The binder covered a largely hydrophobic surface of the target, a Roadblock/LC7 domain-containing protein from an unclassified Okeania. This surface consisted of a helical stretch and the edge of the neighboring β-sheet.

Target sequence: MSPDTPTVLHDLTFDIQSILGAAVFDCNGLPKDYFTSAAYQDINWVQTAFQALGLRSLLISSLQLDTFQYAIVHGNEYCSIVTKQHHGYVAVIVTQRMFQLQAQPIIDWLKTIHPCLFAETSHLVKA

Starting design, a 94-residue minibinder: MIIELPGGRSAEVKYSGKKVEVIFKDSPNIKIVLPFRKKSSGPFSDETLKNLKIHLNEFIKIIDYSSKNAKSQEDYFEIFSKKLDELFKKYFGN

Predicted structure:
Amino acid sequence: MSPDTPTVLHDLTFDIQSILGAAVFDCNGLPKDYFTSAAYQDINWVQTAFQALGLRSLLISSLQLDTFQYAIVHGNEYCSIVTKQHHGYVAVIVTQRMFQLQAQPIIDWLKTIHPCLFAETSHLVKA
Amino acid sequence: MIIELPGGRSAEVKYSGKKVEVIFKDSPNIKIVLPFRKKSSGPFSDETLKNLKIHLNEFIKIIDYSSKNAKSQEDYFEIFSKKLDELFKKYFGN
């Protein structure tokens, strides 16, 4: 963890409690770490986020697209957001309501957060 | 456009100049947001869309195969990654 990361937990423009779960993926898209909360202990969404990373790669190649920074997986009640970082990917799951209210701040945060900060977030527990 | 998939499933692919969305009609919906391109050459060619249909059908078969054969979630990730690499070598790997 780097102390010079500018978007730490206390400078957020959204409610950190909105993050119901998180996952860290390596540069090959394989999940490495999972984080849950009392409000949402399910980790099955990580498999769907993993599939979305594969679909991302397929679409880039099939449609000859440039790049993309994130993917969004919509379910009935929940939405997961997967973002590209330098060393891999990070993903979070939020309610559809919170996505509708706060998507852009969450996405911006995910692009810059160091993944070790998930373990320092008090309502998240490493699974 | 609508793409028919195995098992009577379907996907809708939408392009708006700022993003590509793929919506599996069953669930869950997956929305992929792409960087804005400075200039577009217009709609995708018929050949590109034909190939996309083939690639998406293969992708769904990989999901189905991995789900059927995986012994655990971690095993699922391994099987899926291997099959996806094979797909990429077949269609894009030169």

At the outset, the binder's two helices lay against the target's helical stretch from Gln47 to Leu63, and its fourth strand reached Phe68 and His74 in the target's sheet. All structures and binding effects described here were computed, not measured. Each trial modified the working design, the best one up to that point, and its edits were kept only if they improved the prediction.

## Trial 1: I63L+Y76R

Binder Ile63, in the first helix, grazed target Gln51. Binder Tyr76, in the second, rested against target Gln47 and Phe50 and hydrogen-bonded to Gln51. I63L+Y76R was predicted to be a setback. Leu63 settled against Gln51, while Arg76 hydrogen-bonded to Gln47 but reached neither Phe50 nor Gln51. Losing the aromatic ring may have been costly, although the edits were not separated.

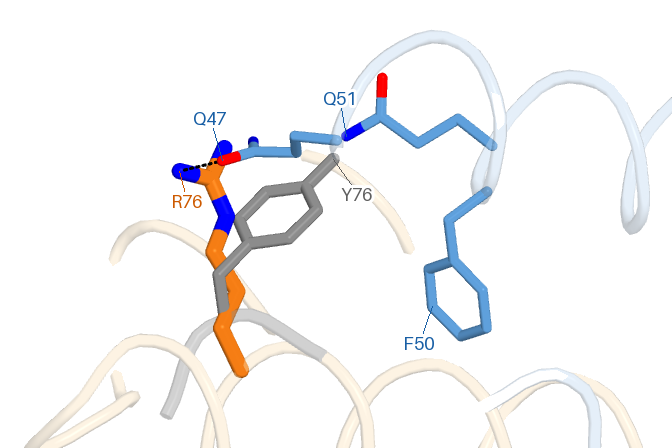
Y76R beside target Gln47, Phe50 and Gln51, with the old side chain in gray, the new one in orange and target residues in blue. Here and below, any dashes link polar atoms that lie close in one sampled model; the text goes by what most predictions agree on, which may be fewer bonds.

## Trial 2: K31T

Binder Lys31, in the fourth strand, leaned on target His74. According to the prediction, K31T made the binder better at holding the target, and it entered the working design. Thr31 formed a backbone-to-backbone hydrogen bond with His74, and binder Gln73 gained a hydrogen bond to the backbone of target Ile43. Threonine is β-branched and favors an extended chain, so it probably helped the strand pair with the target's sheet.

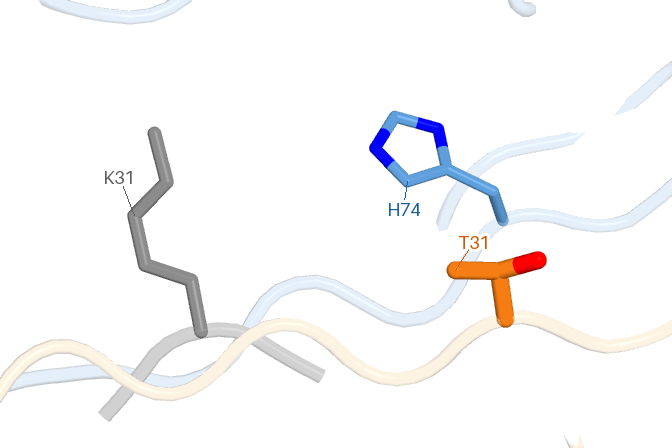
K31T near target His74, with the old binder overlaid on the new pose.

## Trial 3: Y76Q+F88M

Binder Tyr76 contacted target Gln47, Phe50 and Gln51, and binder Phe88, farther along the same helix, covered target Ser57 and Leu58. The Y76Q+F88M variant was a weaker predicted binder than the working design. Met88 retained both neighbors, but Gln76 kept only Gln47. The contacts pointed toward position 76, though replacing either ring with a flexible chain could have contributed.

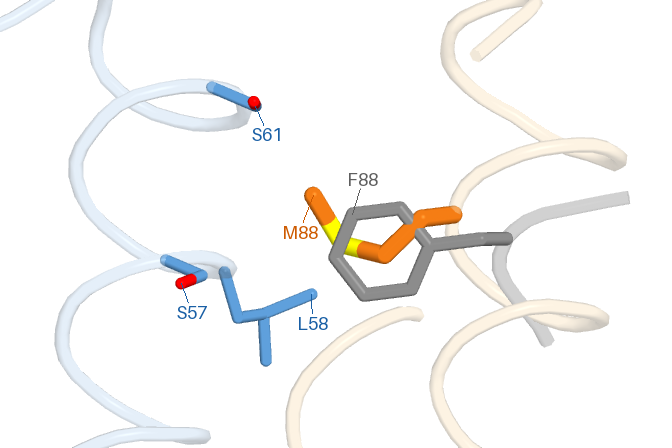
F88M with target Ser57, Leu58 and Ser61.

## Trial 4: F59Y+Y76N

Binder Phe59, in the first helix, lay over target Gly54, Leu55 and Leu58, while Tyr76 occupied its site by target Phe50. Our model suggested that F59Y+Y76N hindered recognition of the target. Tyr59 hydrogen-bonded to the backbone of target Gln51 but left Gly54, and the short Asn76 only brushed Gln47. The added bond apparently did not offset the lost packing, but neither edit could be judged alone.

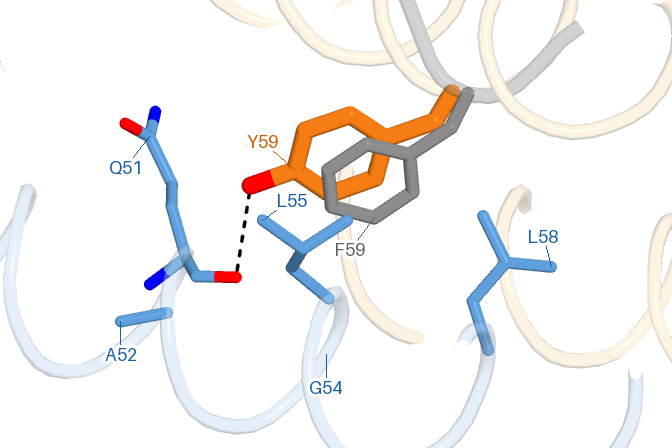
F59Y among target Gln51, Ala52, Gly54, Leu55 and Leu58.

## Trial 5: N29D

Binder Asn29, in the loop before the fourth strand, sat against target Asn76. N29D was computed to be a step backward. Asp29 made only glancing contact with target His74, Gly75 and Asn76, and the bond from binder Gln73 to target Ile43 disappeared. Aspartate adds a charge and lacks asparagine's side-chain hydrogen-bond donor, either of which might suit this neutral loop poorly.

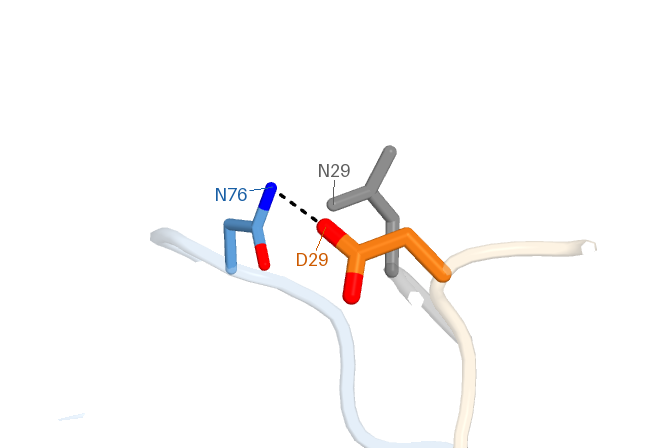
N29D next to target Asn76.

## Trial 6: L34A

Binder Leu34, in the fourth strand, nestled among target Leu55, Arg56 and Ala71. According to the prediction, L34A left the binder no better or worse at holding the target, and it was not kept. Ala34 touched target Phe68 instead, and binder Arg37 formed a salt bridge with target Asp66. The strand seemed to have shifted, with new contacts perhaps compensating for the smaller side chain.

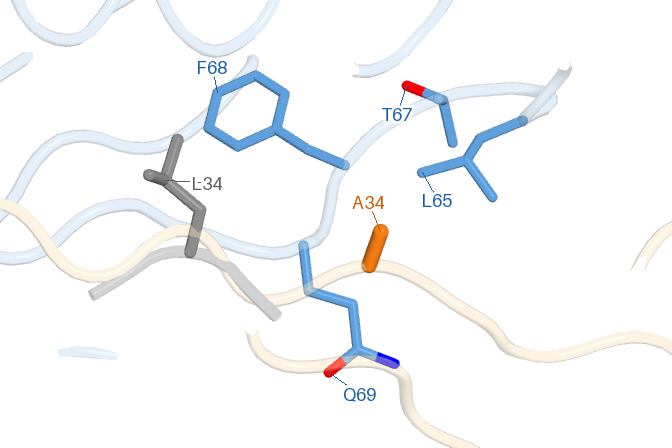
L34A with target Leu65, Thr67, Phe68 and Gln69, the old binder overlaid on the new pose.

## Trial 7: Y76S

Y76S changed only binder Tyr76, whose side chain spanned target Gln47, Phe50 and Gln51. This variant was expected to bind more weakly than the working design. Ser76 hydrogen-bonded to Gln47 but lost the other partners. A hydroxyl alone thus appeared insufficient, probably because the ring supplied both packing surface and the reach to Gln51.

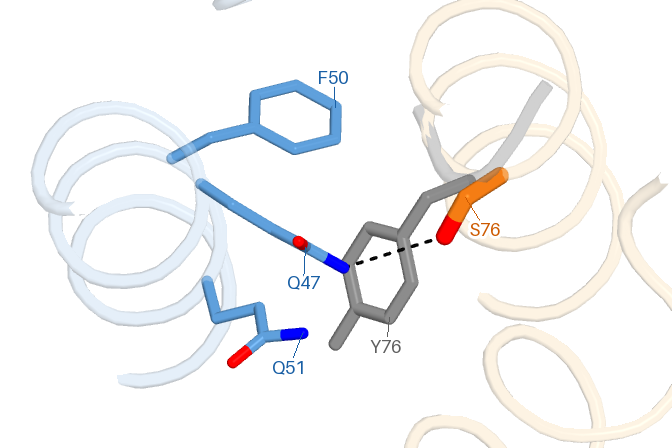
Y76S facing target Gln47, Phe50 and Gln51.

## Trial 8: L84Y

Binder Leu84, in the second helix, covered target Gly54. Our model suggested that L84Y impaired recognition of the target. Tyr84 stayed on Gly54 and hydrogen-bonded to the target backbone at Gly54 and Leu58, but binder Phe80 lost contact with target Gln51. The larger ring may have crowded the close approach that glycine allows, and bonds to an already hydrogen-bonded helical backbone may have added little.

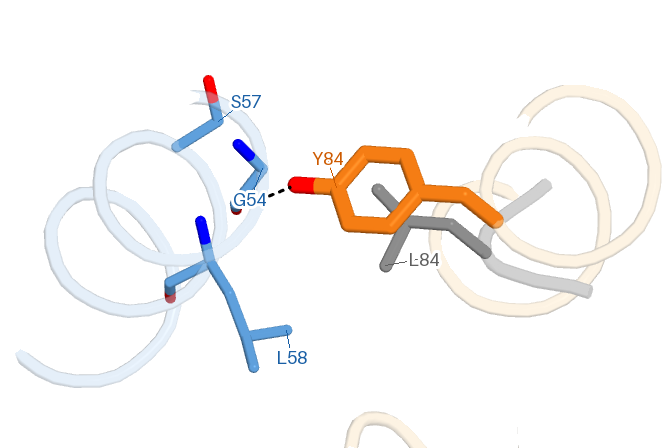
L84Y beside target Gly54, Ser57 and Leu58.

## Trial 9: Y76L

Y76L put an aliphatic side chain in place of binder Tyr76, which met target Gln47, Phe50 and Gln51. The edit was a predicted setback. Leu76 touched only Gln47, so hydrophobicity alone did not seem to replace tyrosine. Every substitute at this position had lost both Phe50 and Gln51, suggesting that the site favored a long, flat ring with a polar tip.

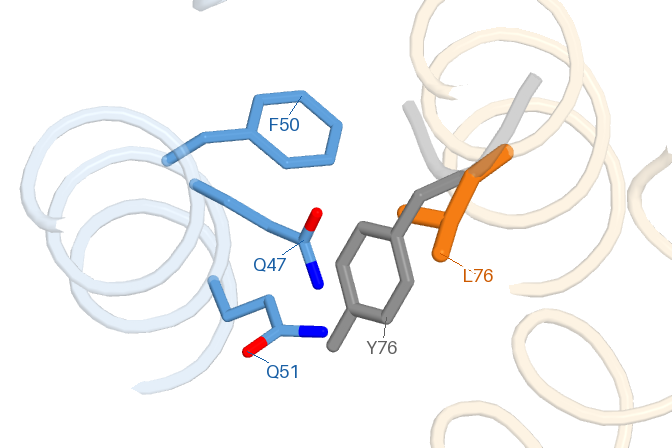
Y76L with target Gln47, Phe50 and Gln51.

## Trial 10: F80L

Binder Phe80, one helical turn from Tyr76, lay against target Phe50 and Gln51. In the prediction, F80L made the binder worse at holding the target. Leu80 kept only Phe50. Binder Tyr76 also lost its packing against Phe50 and Gln51, and binder Leu84 left target Gly54. The Phe80 ring therefore probably helped to seat its neighbors on this face of the helix.

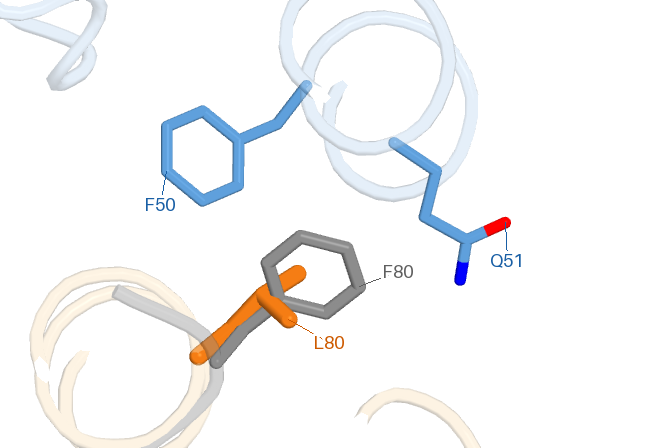
F80L against target Phe50 and Gln51.

## Trial 11: F44V+F77V

Binder Phe44, in a loop, covered target Leu63 and Leu65. At the other end of the interface, binder Phe77 in the second helix contacted target Pro31, Gln47 and Phe50. The F44V+F77V variant was a weaker modelled binder than the working design. Val44 scarcely reached Leu63, whereas Val77 touched target Leu30, Pro31 and Phe50. Uncovering the leucines near position 44 was a plausible cause, but the pairing left this unproven.

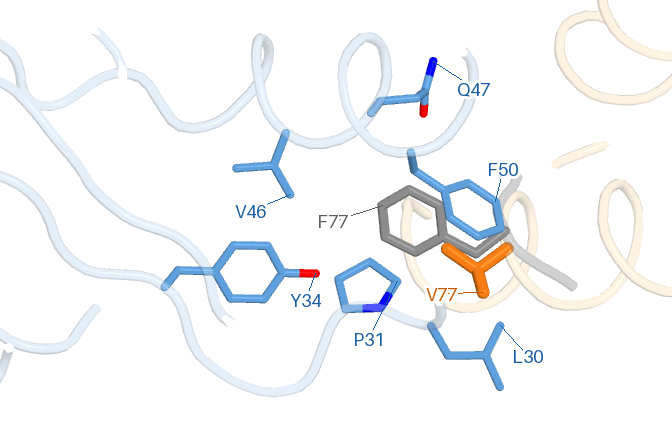
F77V amid target Leu30, Pro31, Tyr34, Val46, Gln47 and Phe50.

## Trial 12: F77Q

F77Q placed an amide where binder Phe77 had met target Pro31, Gln47 and Phe50. Our model suggested that the edit hindered recognition of the target. Gln77 remained against Pro31 and Phe50 and hydrogen-bonded to Gln47. Since the partners were unchanged, the likely cost lay in putting a polar group into a mostly nonpolar pocket.

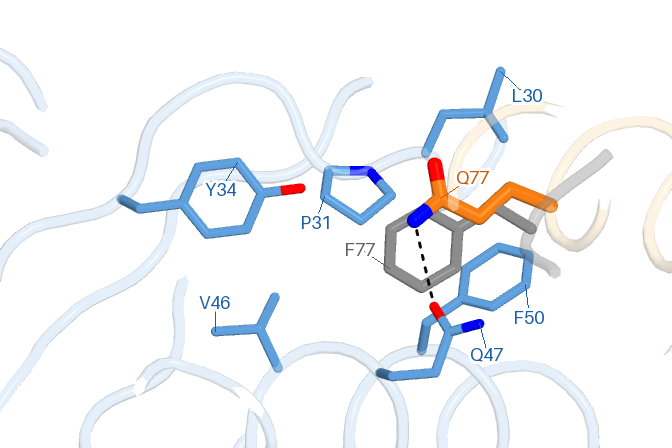
F77Q with target Leu30, Pro31, Tyr34, Val46, Gln47 and Phe50.

## Trial 13: F24H+L87V

Binder Phe24, in the third strand, rested on target Leu55, and binder Leu87, in the second helix, on target Leu58. F24H+L87V was predicted to be a large setback. His24 made no lasting contact with the target, and Val87 only skimmed Leu58. Both leucines lost hydrophobic cover, and the edits might also have disturbed the binder's own packing. Their separate shares were unknown.

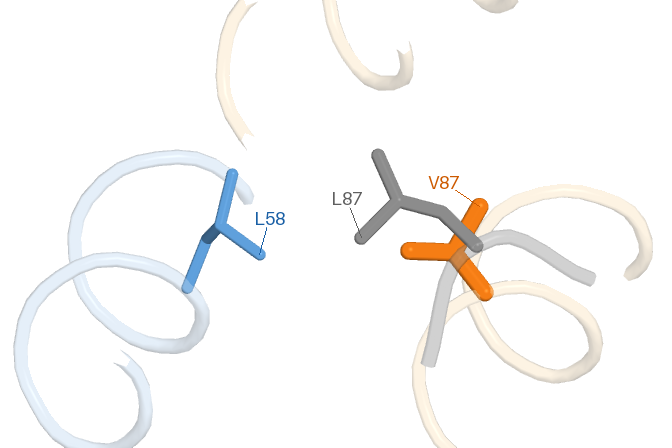
L87V beside target Leu58.

## Trial 14: I2L+P35K

Binder Ile2, in the first strand, had no persistent target contact, and binder Pro35, in the fourth, sat against target Tyr70. According to the prediction, I2L+P35K made the binder better at holding the target, and both edits joined the working design. Leu2 stayed clear of the interface. Lys35 lay along target Gln69 and Tyr70, paired with their backbones and made a further hydrogen bond to Tyr70. Binder Arg37 also gained backbone pairing with target Thr67. Proline lacks a backbone NH, so its removal probably let the shared sheet extend, although P35K was not tested alone.

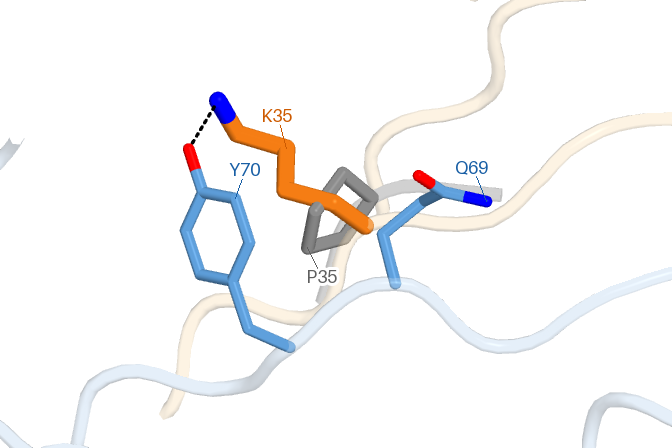
P35K alongside target Gln69 and Tyr70.

## Trial 15: V22E

Binder Val22, in the third strand, touched target Leu59. The V22E variant was predicted to bind more weakly than the working design. Glu22 still touched Leu59, but binder Lys35 lost a hydrogen bond to target Tyr70. A carboxylate against leucine would shed water without gaining a polar partner, which probably explained the decline.

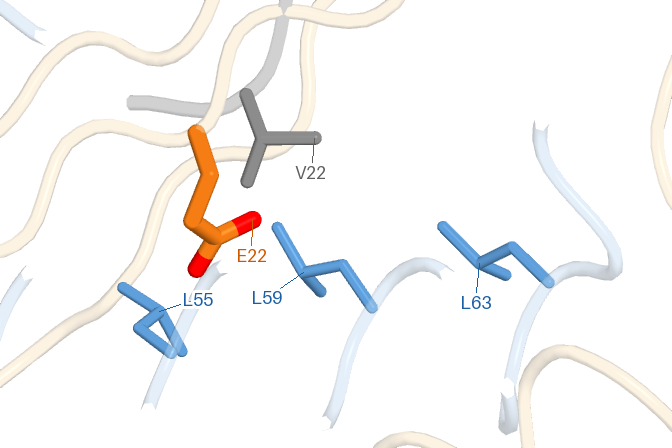
V22E near target Leu55, Leu59 and Leu63.

## Trial 16: L34R

Binder Leu34 now sat among target Leu55, Arg56, Leu59 and Ala71. Our model suggested that L34R hampered recognition of the target. Arg34 touched Leu55 and Ala52 and hydrogen-bonded to the Ala52 backbone, but left the other partners. Alanine had been tolerated here in an earlier working design, so the likely problem was a long, charged side chain in a largely hydrophobic site near the positive Arg56.

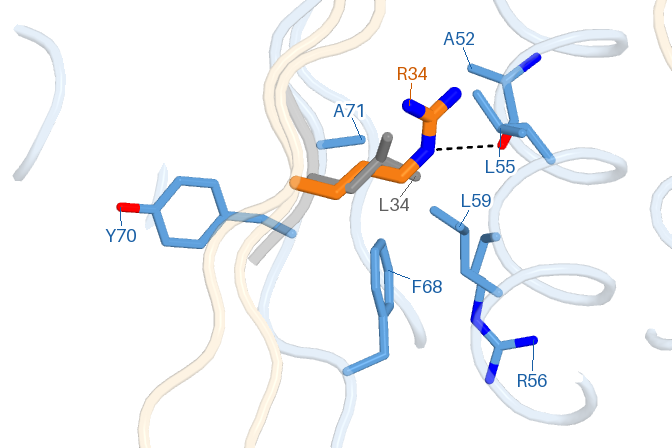
L34R among target Ala52, Leu55, Arg56, Leu59, Phe68, Tyr70 and Ala71.

## Trial 17: F77I

F77I exchanged binder Phe77, still against target Pro31, Gln47 and Phe50, for a branched aliphatic residue. The edit was a wash in the prediction and was not kept. Ile77 held Pro31 and Phe50, while binder Gln73 took up packing against Gln47. Together with F77Q, this suggested that nonpolar character mattered more here than an aromatic ring.

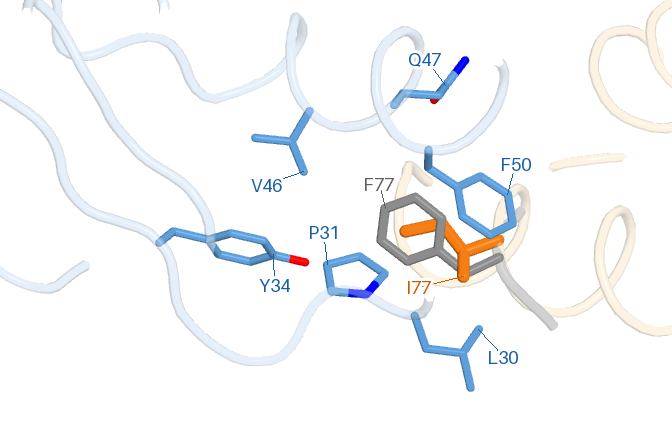
F77I with target Leu30, Pro31, Tyr34, Val46, Gln47 and Phe50.

## The final design and the target's preferences

The best design, from trial 14, carried I2L+K31T+P35K. It was predicted to bind far better than the starting design, and its interface was modelled with confidence.

Final sequence: MLIELPGGRSAEVKYSGKKVEVIFKDSPNITIVLKFRKKSSGPFSDETLKNLKIHLNEFIKIIDYSSKNAKSQEDYFEIFSKKLDELFKKYFGN

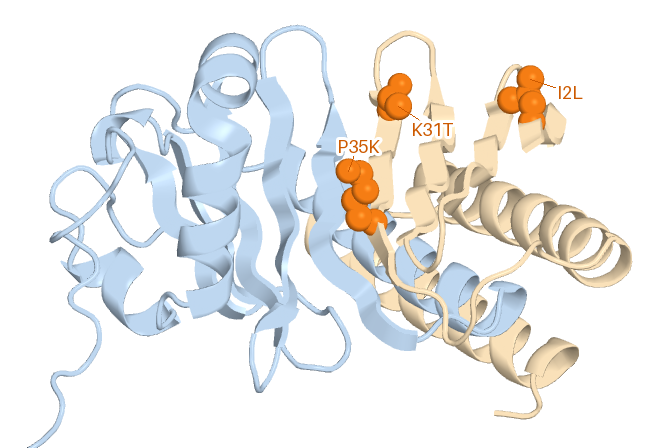
The whole final complex, with the target in pale blue, the binder in pale orange and the side chains that differ from the start as orange spheres.

The predictions favored a binder that paired a strand with the target's sheet edge while covering the adjacent helical stretch. Binder Thr31, Val33, Lys35 and Arg37 made backbone hydrogen bonds along the target from His74 to Asp66, which argued for strand-forming residues and against proline there. Between them, binder Ile32, Leu34 and Phe36 turned nonpolar side chains toward the target, and neutral Asn29 was preferred to aspartate at the strand's entrance.

Around target Phe50, Gln51 and Gly54, the predictions favored tyrosine at binder position 76, phenylalanine at 80, leucine over tyrosine at 84, and a sizable nonpolar residue, phenylalanine or isoleucine, at 77. The target's leucines at 55, 58, 59, 63 and 65 were covered by hydrophobic binder residues, including Val22, Phe24, Phe44, Phe59, Leu87 and Phe88, although most of these were tested only in paired edits. The changes to avoid, by these predictions, were charges at binder positions 22 and 34, loss of the rings at 76 and 80, and trading hydrophobic packing for an isolated side-chain hydrogen bond.